Our starting design is a 64-residue minibinder made of two helices. It lies across the strands of its target, ribosome-binding factor A from Corynebacterium urealyticum, and runs along the helix that follows them. Every structure and every effect on binding here comes from a prediction, not a laboratory test.

Here is the target: MADNARAARMAKRIQQIVAVAIEREIKDPRLEYVTITDTRMTGDLHDASVFYTVRGASIDEEPDVPLAAAALESAKGQLRKIVGDQLSVRFTPTLSFVHDTVPEASAHMEKLLAEARAKDEAVRAQAAQAKPAGEANPYKERN

And here is the starting binder: MEGLSEEERRLRERIEERLDEAFEYLEKRIAKRIKKYGLSPEIAKEAFEELEELRIRYYEKYEQ

Modelled complex:
């Protein structure tokens, strides 16, 4: 049985082959906005999961993930053949394409923390310039 | 065919591996950012609660 290091090296090769093939060999405009982000495979080297993201055609347009998925499914046989031609293995791994949600989650959390920092900075700036409102007065003696 | 096929199970395992690694990394990164920015414990709690909600949502996305 193949070890994890072998599977990881093979997955990296597959990732590179598929990324280049999508750009240079598959003539399907639906793949124009697809980026391969990660590839994982089973230890026996039989199955590879190819993770991808999709960008919108412009900054204001949402990604068309269903369109990209359909294009990848239609290209799957050709992509597997290209992978097999470039690998020196007895059995060419099967390919499964998975929409990658990790970049979206990462971006969401970064935005949340950036907004929290900006809110903190605004509160501190307001406090430095604030006129007394009569409620935050730690030096006031109670009579 | 009510159960997962072997192919579906192996695919789900690879997806879960990716998500587990990613969310472990995000958790550590968030903790470092909270310390670096000096954010309050209340903000830290909210951030980790949001991360957990995202994790659940993204796992559910692949189960359906």
């Amino acid at each position: 049985m193949a070890d994890n290091a072998r599977a990881a090296r093979m997955a990296k090769r597959i990732q590179q082959i598929v990324a280049v093939a999508i750009e240079r060999e598959i003539k399907d405009p639906r793949l124009e906005y697809v980026t391969i982000t990660d590839t994982r495979m089973t230890g026996d080297l039989h199955d590879a999961s190819v993770f991808y993201t999709v960008r919108g055609a412009s900054i204001d347009e949402e990604p068309d993930v269903p369109l990209a998925a359909a294009a990848l499914e239609s290209a799957k046989g050709q992509l597997r053949k290209i992978v097999g031609d470039q690998l020196s293995v007895r059995f060419t791994p099967t390919l499964s394409f998975v929409h990658d949600t990790v970049p979206e989650a990462s971006a969401h959390m970064e935005k949340l923390l950036a907004e929290a920092r900006a809110k903190d900075e605004a509160v501190r700036a307001q406090a430095a310039q604030a006129k007394p409102a009569g409620e935050a007065n730690p030096y006031k003696e109670r009579n | 065919m009510e159960g997962l096929s072997e192919e579906e199970r192996r695919l789900r395992e690879r997806i879960e591996e990716r998500l587990d690694e990613a969310f472990e990394y995000l958790e550590k990164r968030i903790a470092k950012r909270i310390k670096k920015y000096g954010l309050s414990p209340e903000i830290a709690k909210e951030a980790f609660e949001e991360l957990e909600e995202l994790r659940i949502r993204y796992y559910e996305k692949y189960e359906q």

On the binder's first helix, R10, R14, I15 and R18 face the target's strands around D38, R40, D47 and F51. Farther along, binder I30, L51 and L54 gather around M109 on the target helix, while binder R29 and R33 pair with target E110. We compare each variant with the baseline, the best design so far, and substitutions are always in the binder.

We begin with R10E/Y37H. R10 packs against target T42 and forms a salt bridge with D47, and Y37 rests on target R117. The predicted grip of this variant loosens. No reliable pose emerges, though placing a glutamate beside an aspartate plausibly turns attraction into repulsion. We keep the starting design.

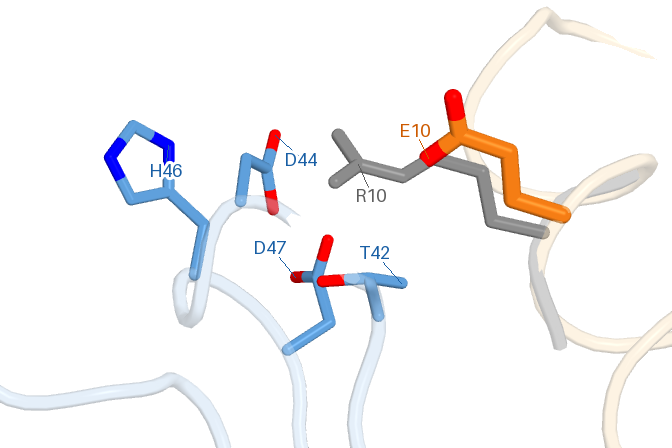
R10E near target T42, D44, H46 and D47, with the old side chain gray, the new one orange and target residues blue. These views use one predicted model apiece and draw its polar contacts as dashes; some don't hold up in repeat predictions, and the text doesn't count them.

In L11P/E50K, the leucine grazes target S49 and V98, while the glutamate hydrogen-bonds to target H108 and lies against L112. Against the baseline, the pair is predicted to leave us with what is probably a poorer binder, so we set it aside. Its placement is uncertain. Proline disrupts helical hydrogen bonding, which makes it a reasonable suspect.

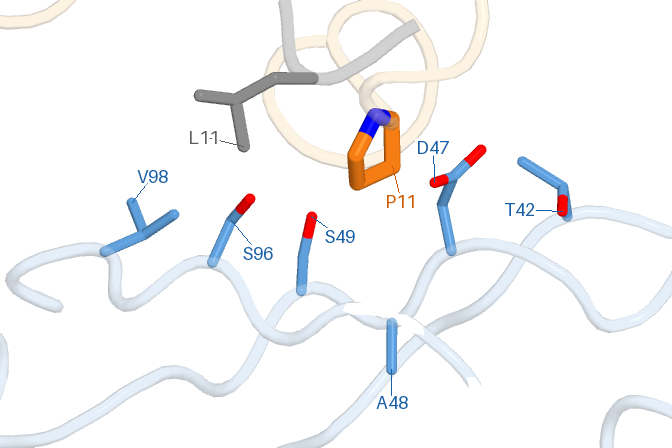
L11P among target D47, S49, S96 and V98.

Y58V replaces a second-helix tyrosine that sits against target T101 and A105. With it included, the binder is expected to outbind the baseline by a wide margin. The valine only brushes those residues, and binder L54 now reaches target A105. Perhaps the bulky ring keeps the helices from settling together. Y58V joins the baseline.

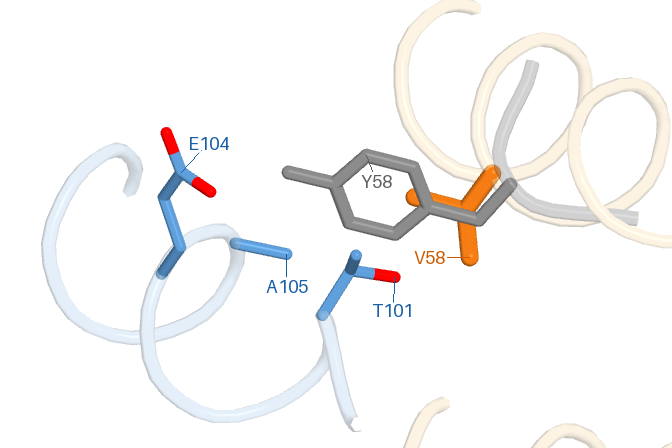
Y58V beside target T101, E104 and A105.

L26E puts a charge where leucine touches target S106. Our model estimates that it diminishes binding. The binder adopts a different pose, with the glutamate against target V102. A carboxylate is costly to shield from water, which may explain the loss, and the leucine stays.

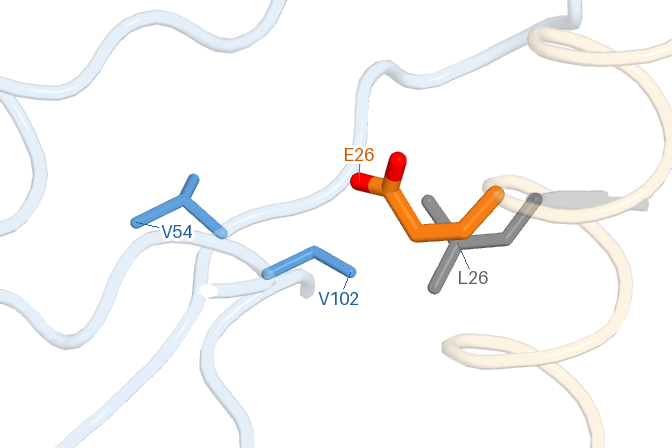
L26E with target V54 and V102, the old binder laid onto the new pose.

Now take E50L. In the baseline, this glutamate hydrogen-bonds to target H108 and contacts M109 and L112. Upon substitution, the complex is predicted to form less readily. Leucine keeps only the M109 contact, suggesting that a longer side chain with a polar tip spans this edge better. We retain E50.

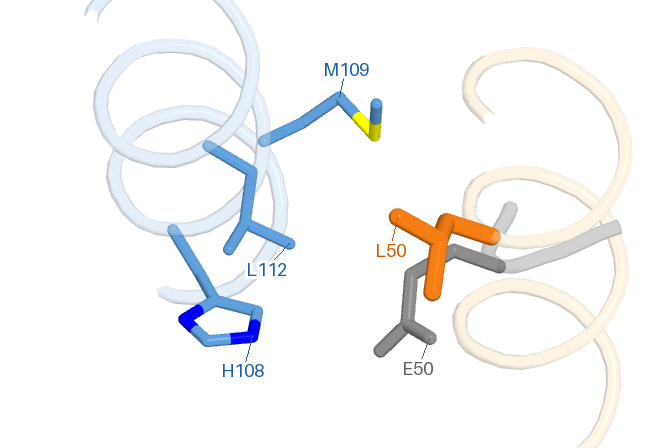
E50L facing target H108, M109 and L112.

L11V/R18Y takes us back to the strands. L11 skims target S49, S96 and V98. R18 lies over target F51 and V102 and forms salt bridges with D38 and D100, close to the positive R40. The modelled grip tightens, and both substitutions enter the baseline. V11 makes only glancing contact, while Y18 covers target D38, R40, F51 and D100 and hydrogen-bonds to D100. A neutral ring may fill this site without repelling R40, although we cannot separate the two changes.

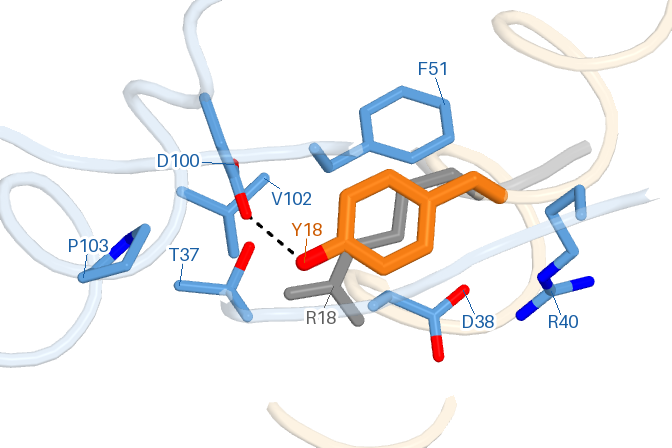
R18Y amid target D38, R40, F51, D100 and V102.

A47L enlarges an alanine that scarcely reaches target M109, L112 and L113. Against the baseline, it is predicted to leave binding essentially unchanged. The leucine meets target L112 and L113, but binder E50 loses hold of target H108. Gain and loss may cancel, and we do not carry it forward.

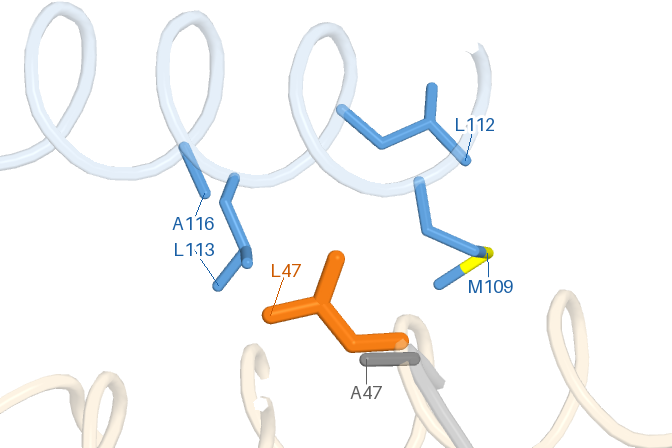
A47L beside target M109, L112, L113 and A116.

A47Y puts a ring at that same lightly engaged position. With it included, predicted binding tracks the baseline closely. The tyrosine lies against target L112 and A116 and hydrogen-bonds to their backbone, but binder E50 again leaves target H108, and binder I30 leaves target L113. Extra bulk here seems only to trade contacts, so alanine remains.

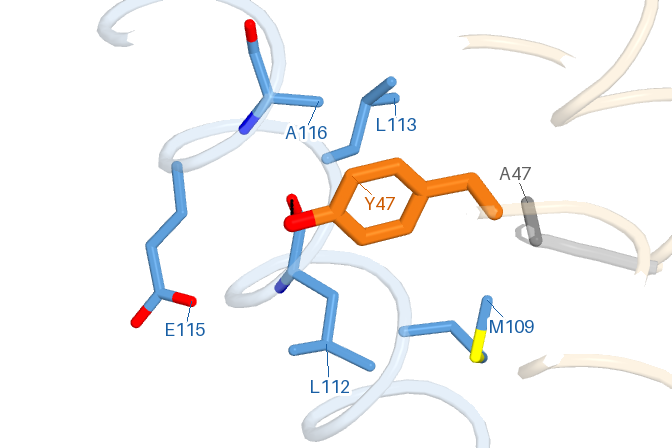
A47Y with target M109, L112, L113, E115 and A116.

In R29K/I43V, the arginine hydrogen-bonds to target S106 and pairs with E110, and the isoleucine rests on target A116. Our model estimates little change in binding. Lysine keeps the salt bridge without the hydrogen bond, and valine hardly reaches A116. Preserving the charge may be enough, or new contacts near target D47 may compensate. The baseline stands.

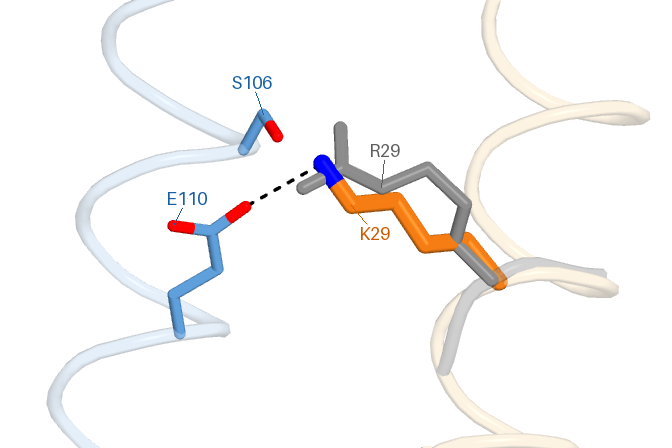
R29K next to target S106 and E110.

I30M changes an isoleucine nestled against target M109 and L113. Upon this substitution, the modelled complex forms less readily. Methionine touches the same two residues, so the local contacts do not explain the result. Binder R14 does lose target M41, and binder E50 loses target H108, possibly reflecting a subtle change in seating. We keep isoleucine.

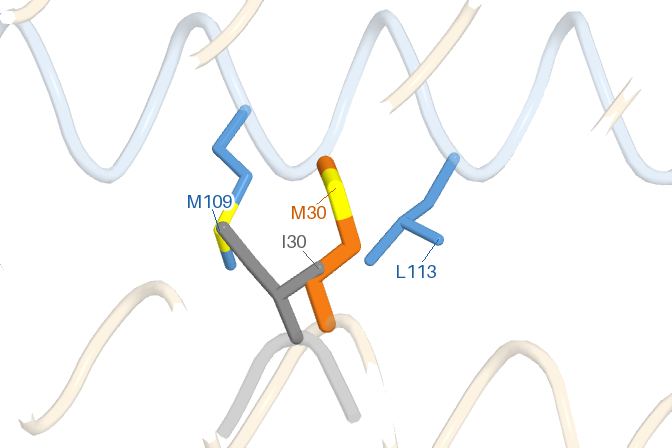
I30M against target M109 and L113.

V11Y/Y18I moves the aromatic ring along the first helix. V11 lightly touches target S49 and S96, and Y18 occupies the target patch around F51 and D100. The predicted grip loosens sharply, and we drop the pair. There is no dependable pose to inspect, but isoleucine lacks both ring and hydroxyl, and a tyrosine at position 11 might crowd the strands.

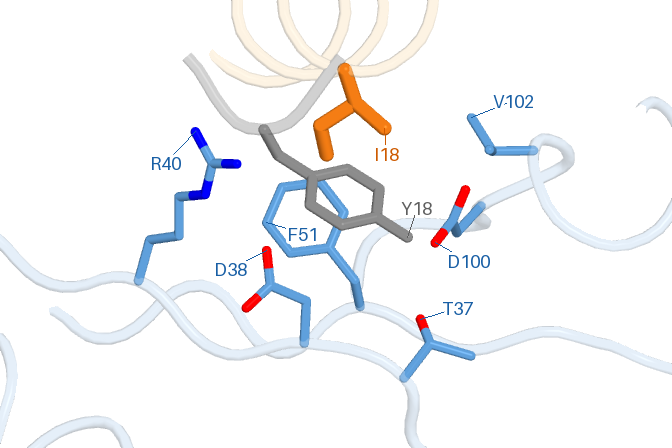
Y18I near target D38, R40, F51, D100 and V102.

Y18E/K61Y changes that same tyrosine along with a lysine that hydrogen-bonds to target H99 and leans on T101. Against the baseline, this is predicted to make a much poorer binder, so neither is kept. The pose is unresolved. A glutamate between target D38 and D100 would probably be repelled, and losing the lysine may add to the cost.

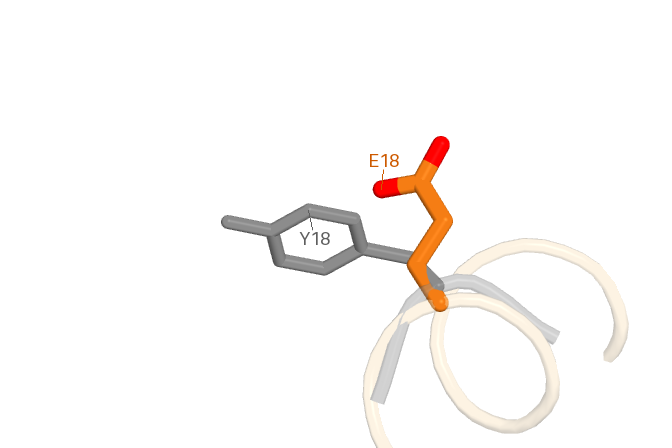
Y18E, with the old binder laid onto the new pose and no target residue close enough to draw.

Y18I/K61Q tries other side chains at those two sites, facing target F51 and H99 respectively. As long as this pair is included, the binder is expected to fall far short of the baseline, which we keep. It cannot be placed reliably either. Three variants now suggest that Y18 matters, though each carries a second substitution.

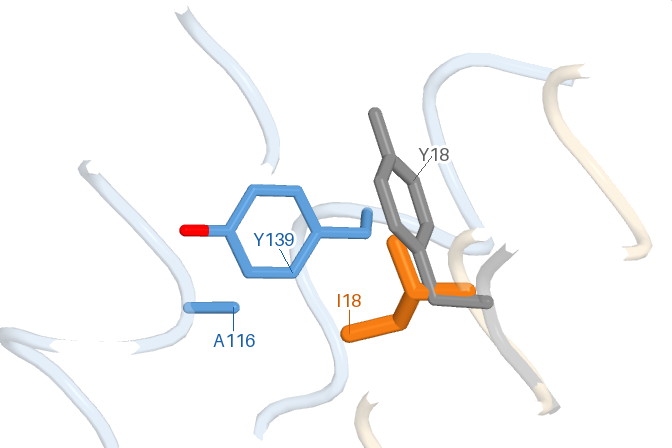
Y18I with target A116 and Y139, the old binder overlaid on the new pose.

R14K/R29N replaces two arginines, one lying on target R40 and M41, the other bonded to target S106 and E110. Our model estimates that binding is greatly diminished, and it offers no trustworthy pose. Asparagine cannot preserve the salt bridge as lysine does at position 29, and lysine at 14 lacks arginine's flat end group. Either could matter, and both arginines stay.

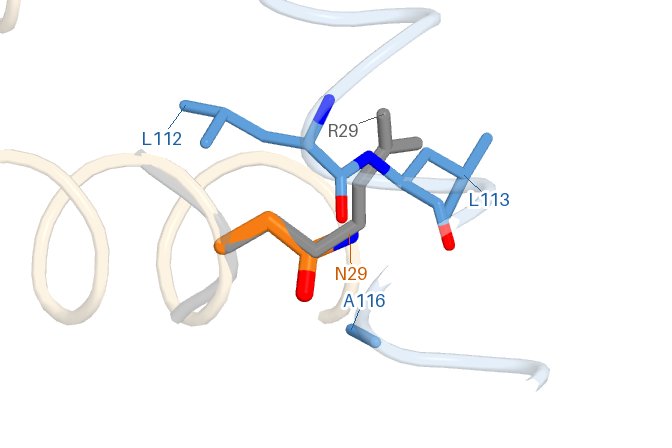
R29N with target L112, L113 and A116, the old binder laid onto the new pose.

In R10H/L54V, the arginine pairs with target D47, and the leucine fits among target A105, H108 and M109. Upon these substitutions, the complex is predicted to form far less readily, and we discard them. Without a clear pose, we can only infer that the shorter side chains give up a salt bridge, hydrophobic packing or both.

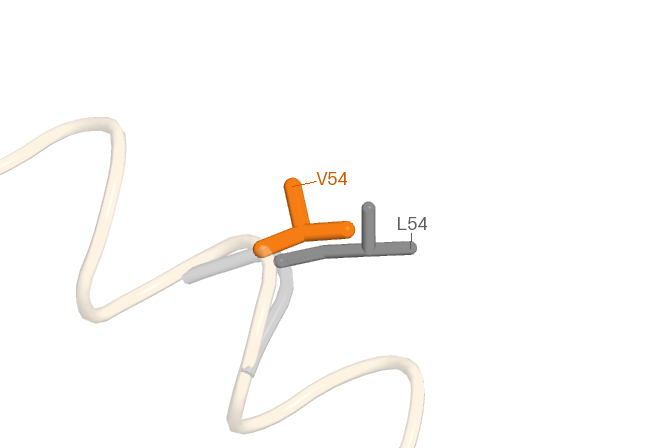
L54V, with the old binder overlaid on the new pose and no target residue near enough to show.

E7N/I30M alters a glutamate that just brushes target T94, together with the isoleucine on target M109 and L113. The computed grip loosens a great deal, leaving the baseline in place. The binder's position is uncertain. I30M is already unfavorable alone, and the larger loss suggests that E7N contributes too.

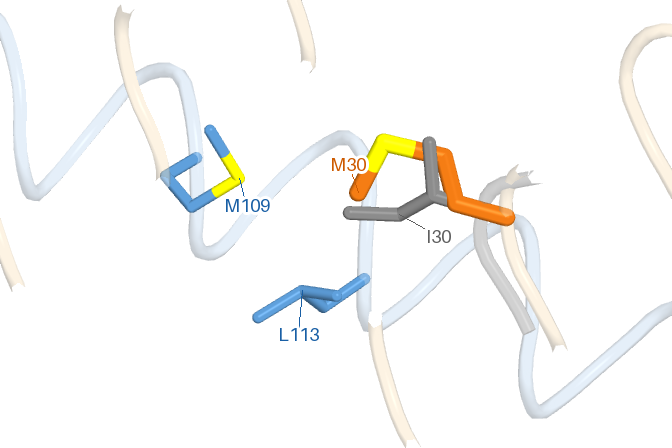
I30M with target M109 and L113, the old binder laid onto the new pose.

Consider I15Y/K61N. I15 sits on the hydrophobic target pair F51 and V98, and K61 engages target H99 and T101. Against the baseline, the variant is predicted to be a far poorer binder, and it is not retained. The pose shifts: Y15 hydrogen-bonds to target D100 and presses on R40, binder Y18 loses target D38 and R40, and N61 only grazes target T101. The new ring may be competing for its neighbor's site.

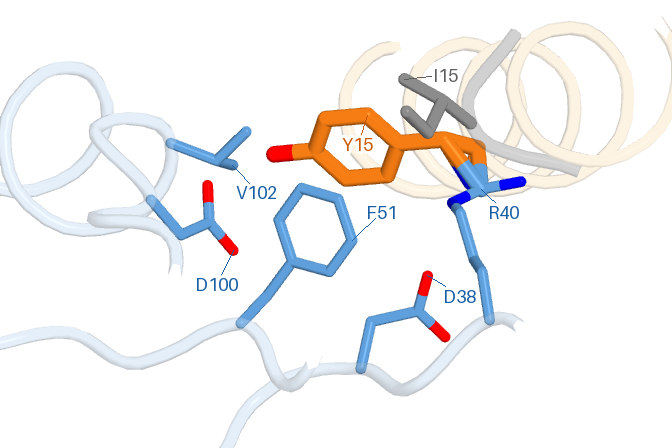
I15Y with target D38, R40, F51, D100 and V102, the old binder overlaid on the new pose.

In Y37W/E50K, the tyrosine lies against target L113 and R117, and the glutamate spans target H108, M109 and L112, hydrogen-bonding to the histidine. With both substitutions included, predicted binding stays close to the baseline, so neither is adopted. Tryptophan adds contact with target A114 and a backbone hydrogen bond to R124. Lysine loses the H108 hydrogen bond but touches all three residues, suggesting that reach matters more than charge at position 50.

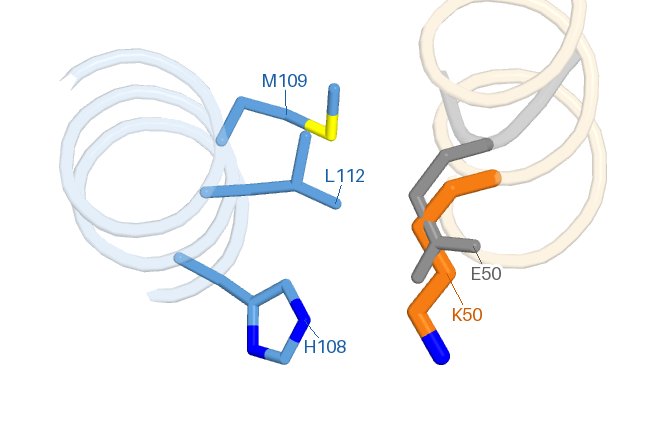
E50K alongside target H108, M109 and L112.

R14H/I43S changes the arginine on target R40 and M41 and the isoleucine on target A116. Our model estimates that the pair boosts binding, and it becomes part of the baseline. Histidine keeps both contacts and adds a hydrogen bond to target S49. At the other end, binder S43 and S40 both hydrogen-bond to target D120. Better polar pairing at either end could account for the gain.

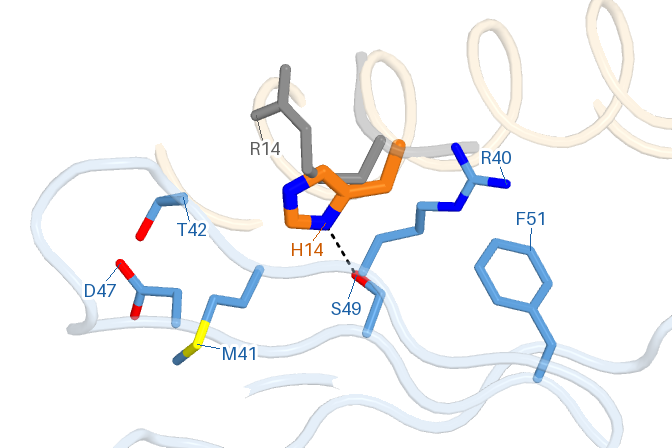
R14H among target R40, M41, D47, S49 and F51.

The best design overall therefore carries L11V/R14H/R18Y/I43S/Y58V. It is predicted to bind far better than the start, with a confidently modelled interface.

Here is its sequence: MEGLSEEERRVREHIEEYLDEAFEYLEKRIAKRIKKYGLSPESAKEAFEELEELRIRVYEKYEQ

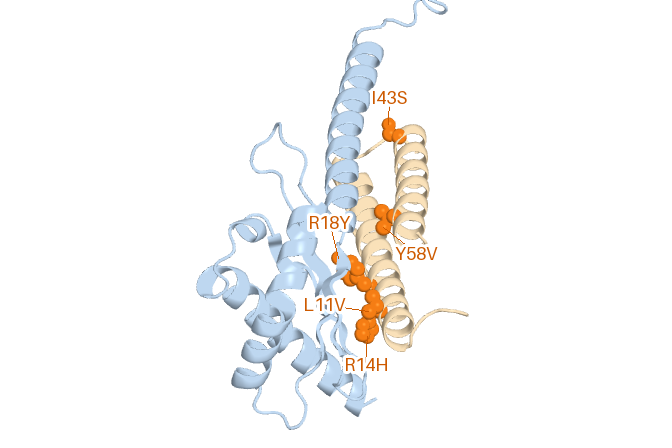
The whole final complex, with the target pale blue, the binder pale orange and side chains that differ from the start as orange spheres.

So what does this target want? Over its strands, the predictions favor a compact hydrophobic residue at binder position 15 for target F51 and V98, tyrosine at 18 for the patch around target R40 and D100, histidine at 14 for target S49, and arginine at 10 for target D47. Along its helix, they favor binder I30, L51 and L54 around target M109, positive charges at 29 and 33 for target E110, a long polar side chain at 50, and serine at 43 for target D120. Between these regions, they favor the small valine at 58, with binder K61 and Y62 holding target H99 and T101.

Many of these preferences rest on paired substitutions or on contacts alone. Single substitutions argue most directly against tyrosine at 58, glutamate at 26, methionine at 30 and leucine at 50. The paired variants also caution against replacing Y18, enlarging I15 or putting proline in the first helix, while extra bulk at 47 adds contacts without improving predicted binding.